The target is an Lrp/AsnC family transcriptional regulator, or possibly one domain of it: MPLAYVLINTARGSEDKVLNELKKVEGIIEVHTLYGMYDIIAKVEIKDTEDKFKENITWKIRRISEVESTITLVVADPY

The starting binder is a nanobody, numbered sequentially along its chain: QVQLVESGGGLVQVGGSLRLSCVVSGSIFSSYDVGWYRQAPGKRREMVADILSSGSIYYAGSVKGRFTISRDNAKKTSYLQMNNVKPEDTGVYYCRLASDTAYWGQGTQVTVSS

Backbone model:
């Protein structure tokens, strides 16, 4: 199955709240807090077309009000 | 620079109707998802309705059937039509524009009186 990684920045002080919300999202395989430019990384399974992927996973992440930004990195070569 | 200005808030009687507007400047509006969120005092900000750039629409269960979200890409405007309002609809309503980065408006107060 194709994979993507979503890098997430949250509102200051909300990292734990967002992490807990992300654990409830179907299609997210792993979530971790990070040090550095981004607060959270989520490993995500891509099941659908690009438009459906946007609706299924991007919306589910971005609808969390404390999520300030996301960058989605689609795995180009699983090898 | 992206700016969002909400308007249309105010006092409305239980069972009444109110229409909120969110006018956006400084962006290619049609490529963004638009959301309306609300926050009552002492509560977390919650999603009310989303209309995606694809045209797909989602509502919170508490407002489904009563509220209608729409967008007019030519006017760079989103509307939230609030019908049959209830006391629990009271709060500050925010417009949110989202893609890789989220932008928020300043909010407009809606107060439902009995």
């Amino acid at each position: 199955m194709p994979l993507a990684y979503v890098l997430i920045n949250t509102a200051r002080g909300s990292e734990d709240k967002v992490l807990n919300e992300l654990k409830k999202v179907e299609g997210i395989i792993e979530v971790h807090t990070l040090y550095g430019m981004y607060d959270i990384i989520a490993k995500v399974e891509i099941k659908d077309t690009e438009d459906k992927f946007k609706e299924n996973i991007t919306w589910k992440i971005r609808r969390i009000s404390e999520v300030e930004s996301t960058i989605t990195l689609v795995v180009a070569d699983p090898y | 620079q992206v700016q969002l200005v909400e308007s249309g808030g105010g006092l409305v009687q239980v069972g009444g109707s109110l229409r909120l507007s969110c006018v956006v400047s400084g962006s290619i509006f049609s490529s963004y998802d638009v959301g309306w969120y609300r926050q009552a005092p002492g509560k977390r900000r919650e999603m009310v309705a989303d209309i995606l750039s694809s045209g797909s629409i989602y509502y919170a269960g508490s407002v489904k059937g009563r509220f209608t979200i729409s967008r007019d890409n030519a006017k760079k405007t989103s509307y939230l039509q609030m019908n049959n309002v209830k006391p629990e609809d009271t709060g500050v309503y925010y417009c949110r524009l989202a893609s890789d980065t989220a932008y928020w408006g300043q909010g407009t107060q809606v107060t439902v009186s009995s």

All structures and binding outcomes here come from computation, and none has been measured.

What does phenylalanine in place of the binder's Ala98 do?

Prediction: The mutant ranks far better and becomes the parent. Alanine at this CDR3 position makes no steady contact, whereas the ring rests against target Arg62, Val67 and Ser69, probably filling unused space. Binder Asp33 also gains a salt bridge to Arg62, although binder Arg96 loses hydrogen bonds to the backbone of target Ile64 and Val67.

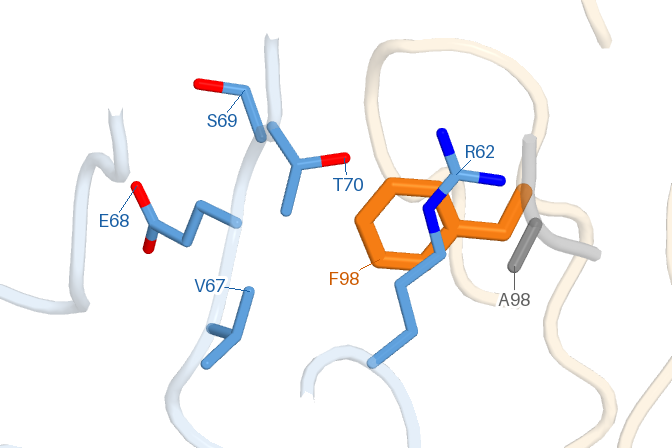
Phenylalanine (orange) in place of Ala98 (gray), with target Arg62 and Val67 through Thr70 (blue). The close-ups each come from a single predicted structure, whose polar contacts are dashed; the text goes by what most predictions agree on, which may be fewer bonds.

How about threonine in place of Ile57, in CDR2?

Prediction: It ranks worse, so the parent stays. Neither side chain touches the target steadily, and binder Arg96 even recovers its lost hydrogen bonds. The contacts do not explain the decline.

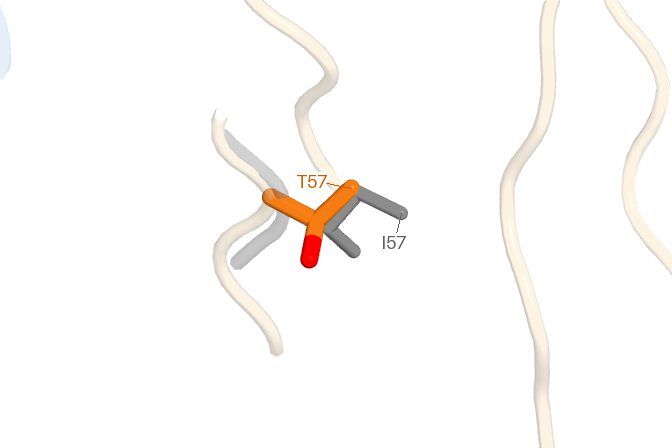
Threonine in place of Ile57, with no target residue near enough to draw.

What if threonine in place of Ile57 comes with tryptophan in place of Tyr58 and glycine in place of Asp100?

Prediction: Predicted affinity increases, and this mutant is the new parent. Tyrosine lay against target Trp59; the broader tryptophan also reaches Phe53 and Arg63, while Thr57 grazes Phe53. Gly100 gives up a salt bridge to target Arg62 but keeps the backbone hydrogen bond to Thr70, and binder Asp50 now pairs with Arg62. Wider aromatic contact may help, but no mutation can be credited alone.

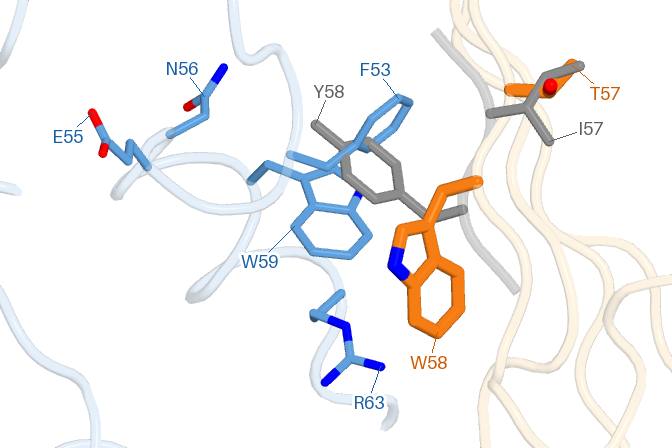
Tryptophan in place of Tyr58 and threonine in place of Ile57, with target Phe53, Trp59 and Arg63.

What follows from isoleucine in place of Asp33, proline in place of Thr101 and serine in place of Ala102?

Prediction: The mutant ranks far worse, with no reliable placement on the target. Isoleucine cannot form the salt bridge from CDR1 to target Arg62. Thr101 only brushed the target, but proline could distort the stretch where Ala102 bonds to the backbone of target Glu68.

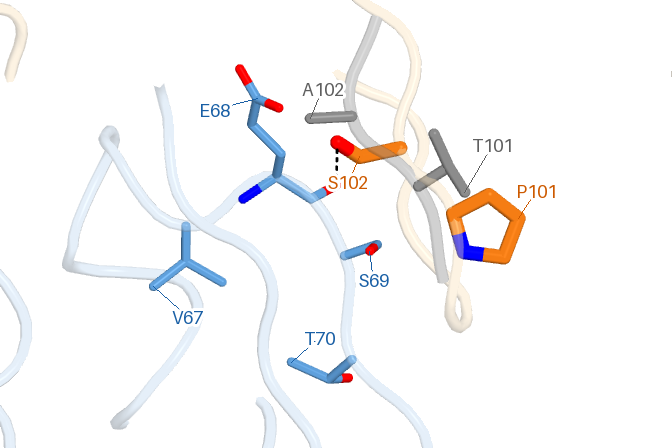
Serine in place of Ala102 and proline in place of Thr101, with target Val67 through Thr70.

And valine in place of Thr57, valine in place of Arg96 and leucine in place of Phe98?

Prediction: Predicted affinity decreases sharply, and the binding mode is uncertain. Thr57 had little contact to lose. Valine, however, cannot make Arg96's hydrogen bonds to the backbone of target Arg62, Ile64 and Val67, and leucine lacks the ring that lay against Arg62 and Thr70. Either loss could matter.

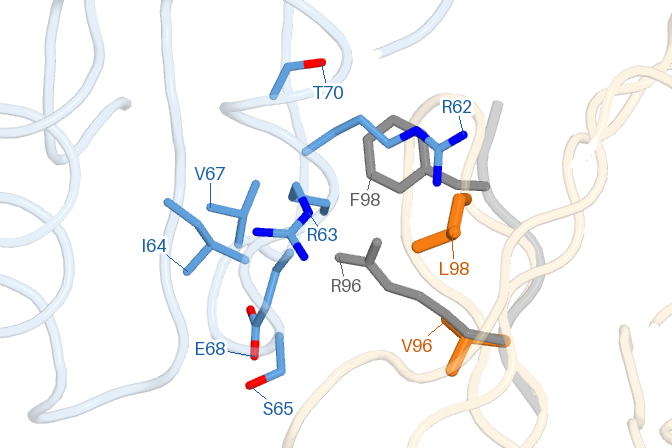
Leucine in place of Phe98 and valine in place of Arg96, overlaid on the parent's pose, with target Arg62, Ile64, Val67 and Thr70.

How does arginine in place of Leu52 fare?

Prediction: It ranks far worse. This CDR2 leucine nestles against target Lys52 and Phe53. Arginine instead meets Trp59 and forms a salt bridge with Glu55, but brings positive charge near Arg62. Binder Ser56 and Trp58 also leave target Phe53, so the new ion pair apparently cannot repay the lost packing.

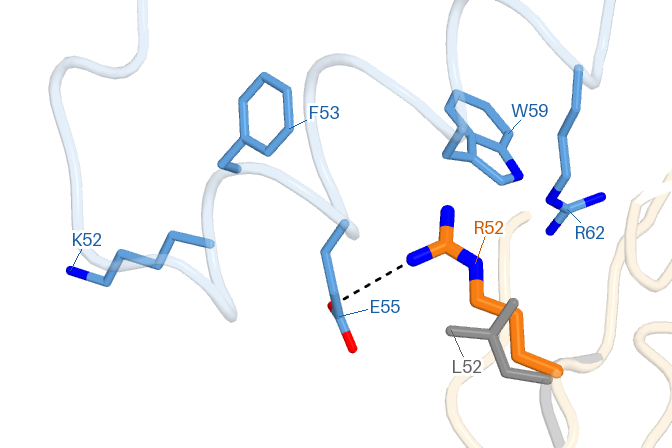
Arginine in place of Leu52, with target Lys52, Phe53, Glu55, Trp59 and Arg62.

What happens with histidine in place of Ala102?

Prediction: Predicted affinity decreases steeply, and no dependable pose emerges. Alanine sits against target Glu68, and their backbones share a hydrogen bond. A ring may be too bulky for so close an approach to the target's strand.

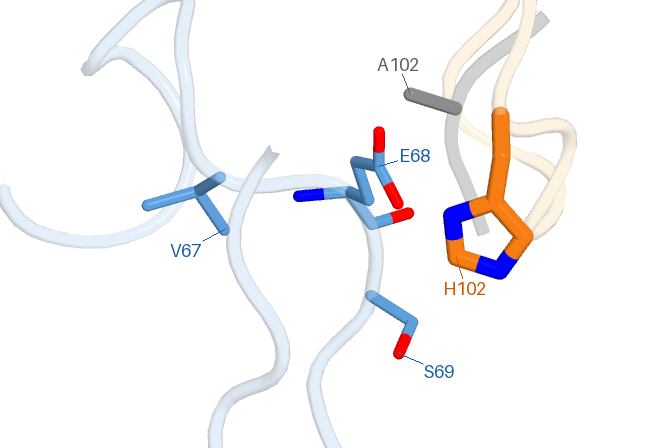
Histidine in place of Ala102, overlaid on the parent's pose, with target Val67, Glu68 and Ser69.

What about tryptophan in place of Asp33?

Prediction: This mutant ranks much worse. Tryptophan still touches target Arg62 but cannot form aspartate's salt bridge, and binder Trp58 loses contact with target Arg63. Negative charge seems more useful here than added surface.

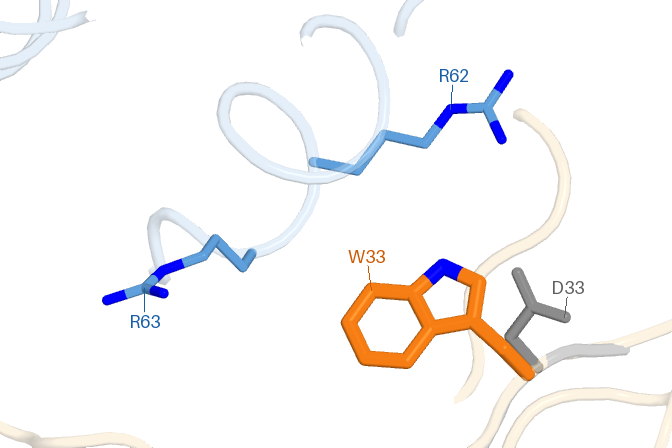
Tryptophan in place of Asp33, with target Arg62 and Arg63.

What comes of proline in place of Asp33, valine in place of Phe98 and leucine in place of Thr101?

Prediction: The ranking is far worse, and the binder cannot be placed with confidence. Both the carboxylate and the ring that met target Arg62 are gone, a plausible cause. The effect at position 101, which only skimmed target Glu68 and Ser69, cannot be separated out.

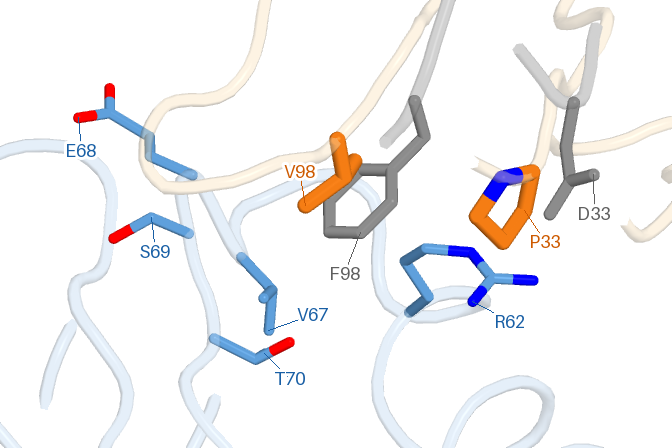
Valine in place of Phe98 and proline in place of Asp33, with target Arg62 and Val67 through Thr70.

How does the binder respond to tyrosine in place of Gly100?

Prediction: A large decrease in predicted affinity follows. The backbone hydrogen bond to target Thr70 survives, but the ring adds no steady contact. Binder Asp50 loses its salt bridge to target Arg62 and Asp33 no longer presses against it, suggesting that the bulk unsettles the surrounding fit.

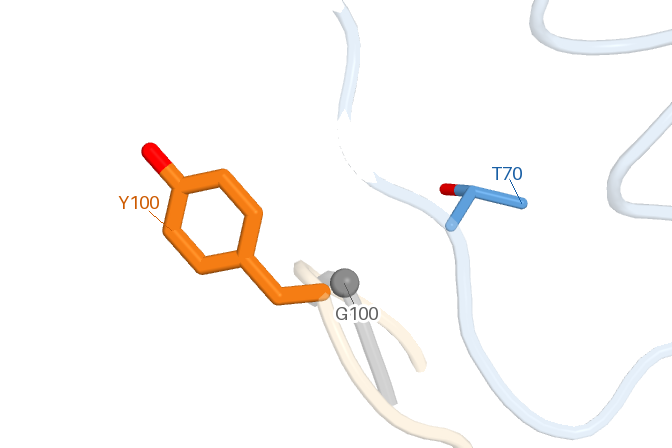
Tyrosine in place of Gly100, with target Thr70.

What is the effect of tyrosine in place of Leu52, threonine in place of Ser56 and aspartate in place of Thr57?

Prediction: Together they rank far worse. Tyr52 trades target Lys52 and Phe53 for contact with Trp59 and a hydrogen bond to Arg63. Binder positions 56 and 57 lose touch with target Phe53, and binder Trp58 leaves both Phe53 and Trp59. CDR2 appears to lose its hold on this aromatic patch.

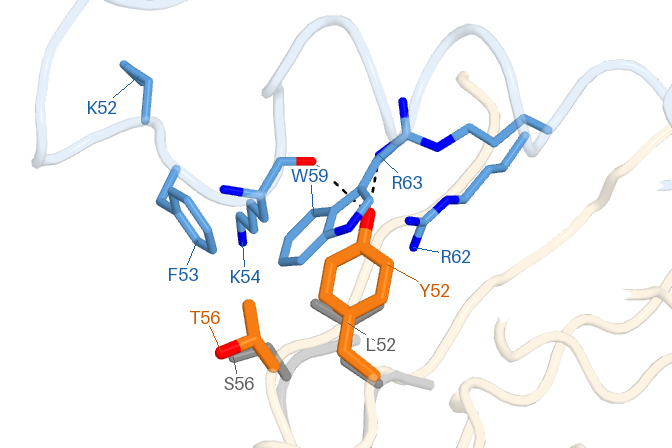
Tyrosine in place of Leu52 and threonine in place of Ser56, with target Lys52, Phe53, Trp59 and Arg63.

And methionine in place of Leu52?

Prediction: It ranks worse, though by less than arginine does. Methionine keeps target Phe53 while exchanging Lys52 for Trp59. Staying nonpolar may limit the cost, but leucine's branched shape seems to fit more closely.

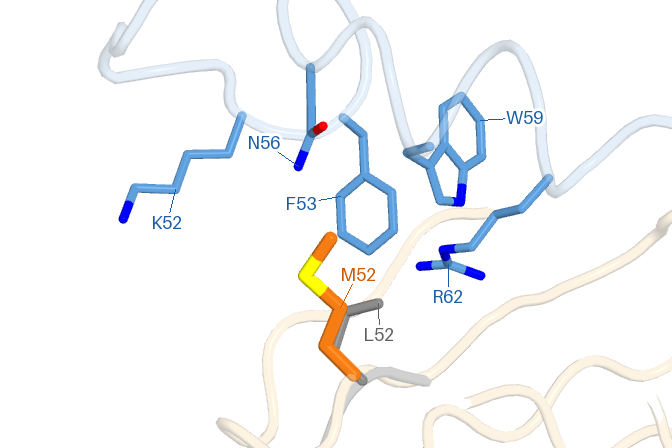
Methionine in place of Leu52, with target Lys52, Phe53 and Trp59.

What does asparagine in place of Leu52 bring?

Prediction: Predicted affinity decreases greatly. Asparagine is close to leucine in size but polar, and it leaves target Lys52 and Phe53 for Trp59. Binder Ser54 gains a hydrogen bond to target Glu55, but binder Asp50 loses its salt bridge to target Arg62. Size alone seems insufficient here.

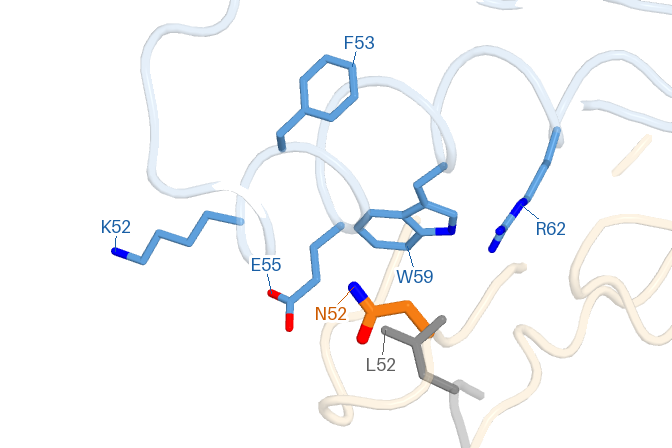
Asparagine in place of Leu52, with target Lys52, Phe53, Glu55 and Trp59.

What if the binder has serine in place of Asp33, lysine in place of Arg96 and alanine in place of Gly100?

Prediction: It ranks far worse, with no trustworthy pose. Serine removes a salt bridge to target Arg62, and lysine keeps the charge but lacks arginine's spread of hydrogen-bond donors. Alanine adds a methyl group beside target Thr70. The individual effects are unresolved.

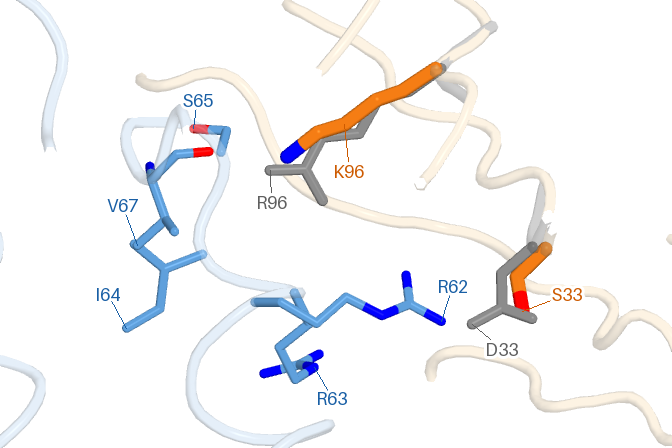
Lysine in place of Arg96 and serine in place of Asp33, overlaid on the parent's pose, with target Arg62 through Ser65 and Val67.

How does glutamine in place of Arg96 compare?

Prediction: The mutant ranks much worse, and its position on the target is uncertain. Glutamine removes a like charge near target Arg62, but is shorter and has fewer donors. Arginine's bonds to the backbone of target Arg62, Ile64 and Val67 probably outweigh that repulsion.

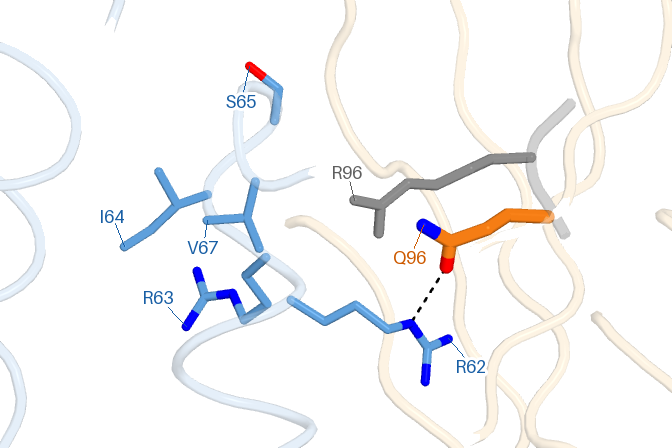
Glutamine in place of Arg96, with target Arg62 through Ser65 and Val67.

What results from valine in place of Leu52, histidine in place of Phe98 and phenylalanine in place of Gly100?

Prediction: Predicted affinity decreases sharply, and the binder shifts. Val52 moves from target Lys52 and Phe53 to Lys54 and Trp59. His98 stays against target Arg62 and bonds to the backbone of Thr70, while Phe100 loses its own bond to Thr70 and meets target Tyr38. Framework Tyr37 lets go of target Arg63 and Ser65, so the new contacts seem to come at the expense of established ones.

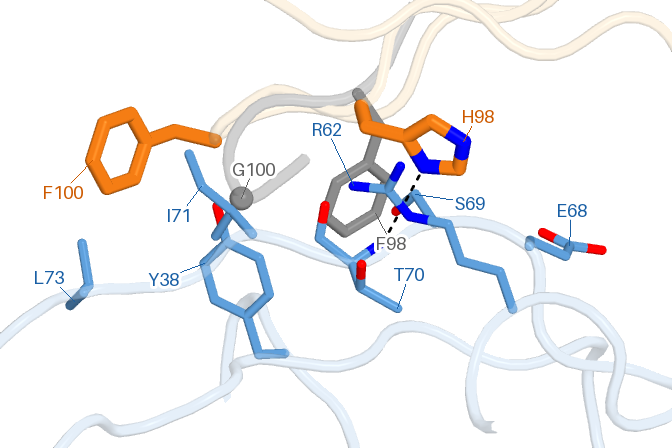
Histidine in place of Phe98 and phenylalanine in place of Gly100, with the parent overlaid on the new pose and target Tyr38, Arg62, Ser69 and Thr70.

What about histidine in place of Gly100?

Prediction: This ranks far worse. The backbone hydrogen bond to target Thr70 gives way to glancing contacts with Asn9, Tyr38, Ser69 and Ile71. Framework Arg44 and Arg45 also leave target Lys17 and Ser65, respectively. Again, a ring here appears to disturb the wider interface.

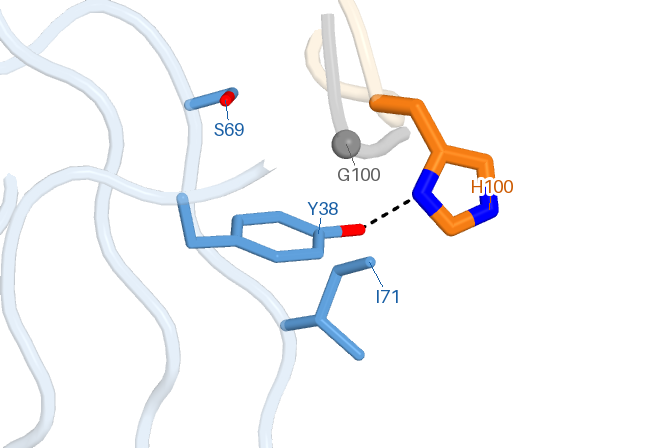
Histidine in place of Gly100, with the parent overlaid on the new pose and target Tyr38, Ser69 and Ile71.

How does leucine in place of Ser56 fare?

Prediction: Predicted affinity decreases. Both side chains lie against target Phe53, so the larger, greasier one finds no new partner. The contacts offer no clear reason for the drop.

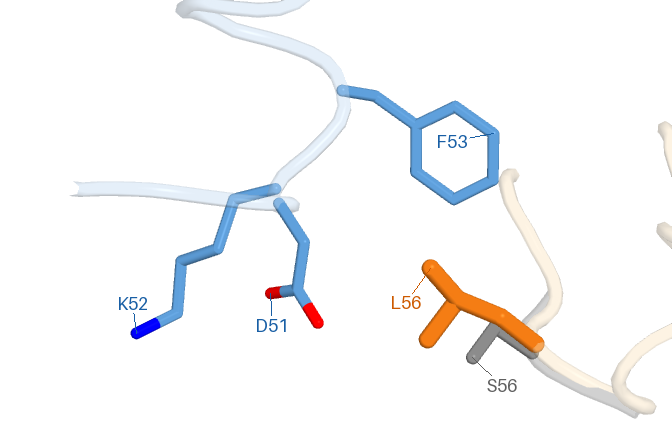
Leucine in place of Ser56, with target Asp51, Lys52 and Phe53.

What does tyrosine in place of Leu52 do on its own?

Prediction: It ranks far worse even without changes to its neighbors. Tyrosine again leaves target Lys52 and Phe53 for Trp59 and Arg63. Binder Asp50 loses both its hydrogen bond to target Trp59 and its salt bridge to Arg62, suggesting that the ring disrupts a productive arrangement.

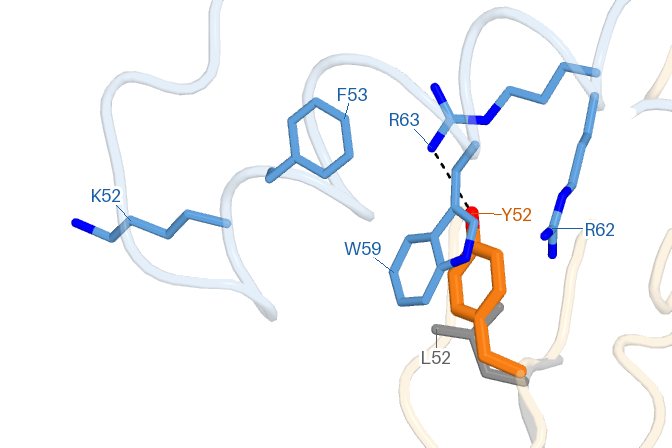
Tyrosine in place of Leu52, with target Lys52, Phe53, Trp59, Arg62 and Arg63.

The best design overall carries Thr57, Trp58, Phe98 and Gly100. It ranks far better than the start and has a confidently predicted interface: QVQLVESGGGLVQVGGSLRLSCVVSGSIFSSYDVGWYRQAPGKRREMVADILSSGSTWYAGSVKGRFTISRDNAKKTSYLQMNNVKPEDTGVYYCRLFSGTAYWGQGTQVTVSS

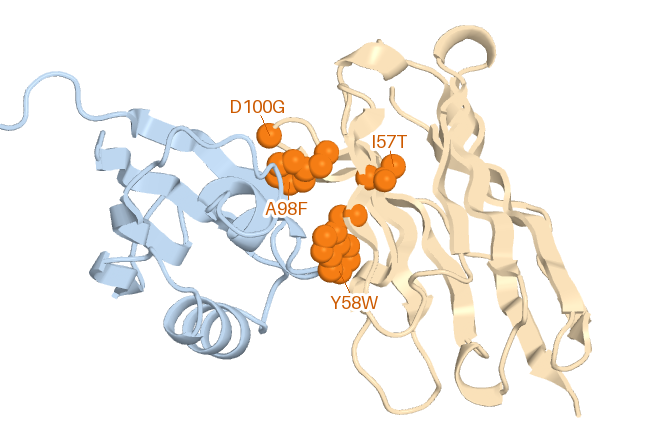
The final complex, with the target pale blue, the binder pale orange and the changed side chains as orange spheres.

What does this target want from a binder?

The predictions favor surrounding target Arg62 with acidic side chains at binder positions 33 and 50 and an aromatic ring at 98, with arginine at 96 bonding to the nearby target backbone. In CDR2 they favor leucine at 52 and serine at 56 against target Phe53, alongside a tryptophan at 58 that was never tested alone. Small residues at binder positions 100 and 102 suit the backbone pairing with target Thr70 and Glu68. Framework Tyr37, Arg44, Arg45, Met47 and Trp104 complete the interface, though none was varied.

The predictions argue against bulky rings at 100 or 102, against replacing Asp33 or Arg96, and against changes at 52 that trade contact with target Phe53 for polar bonds elsewhere.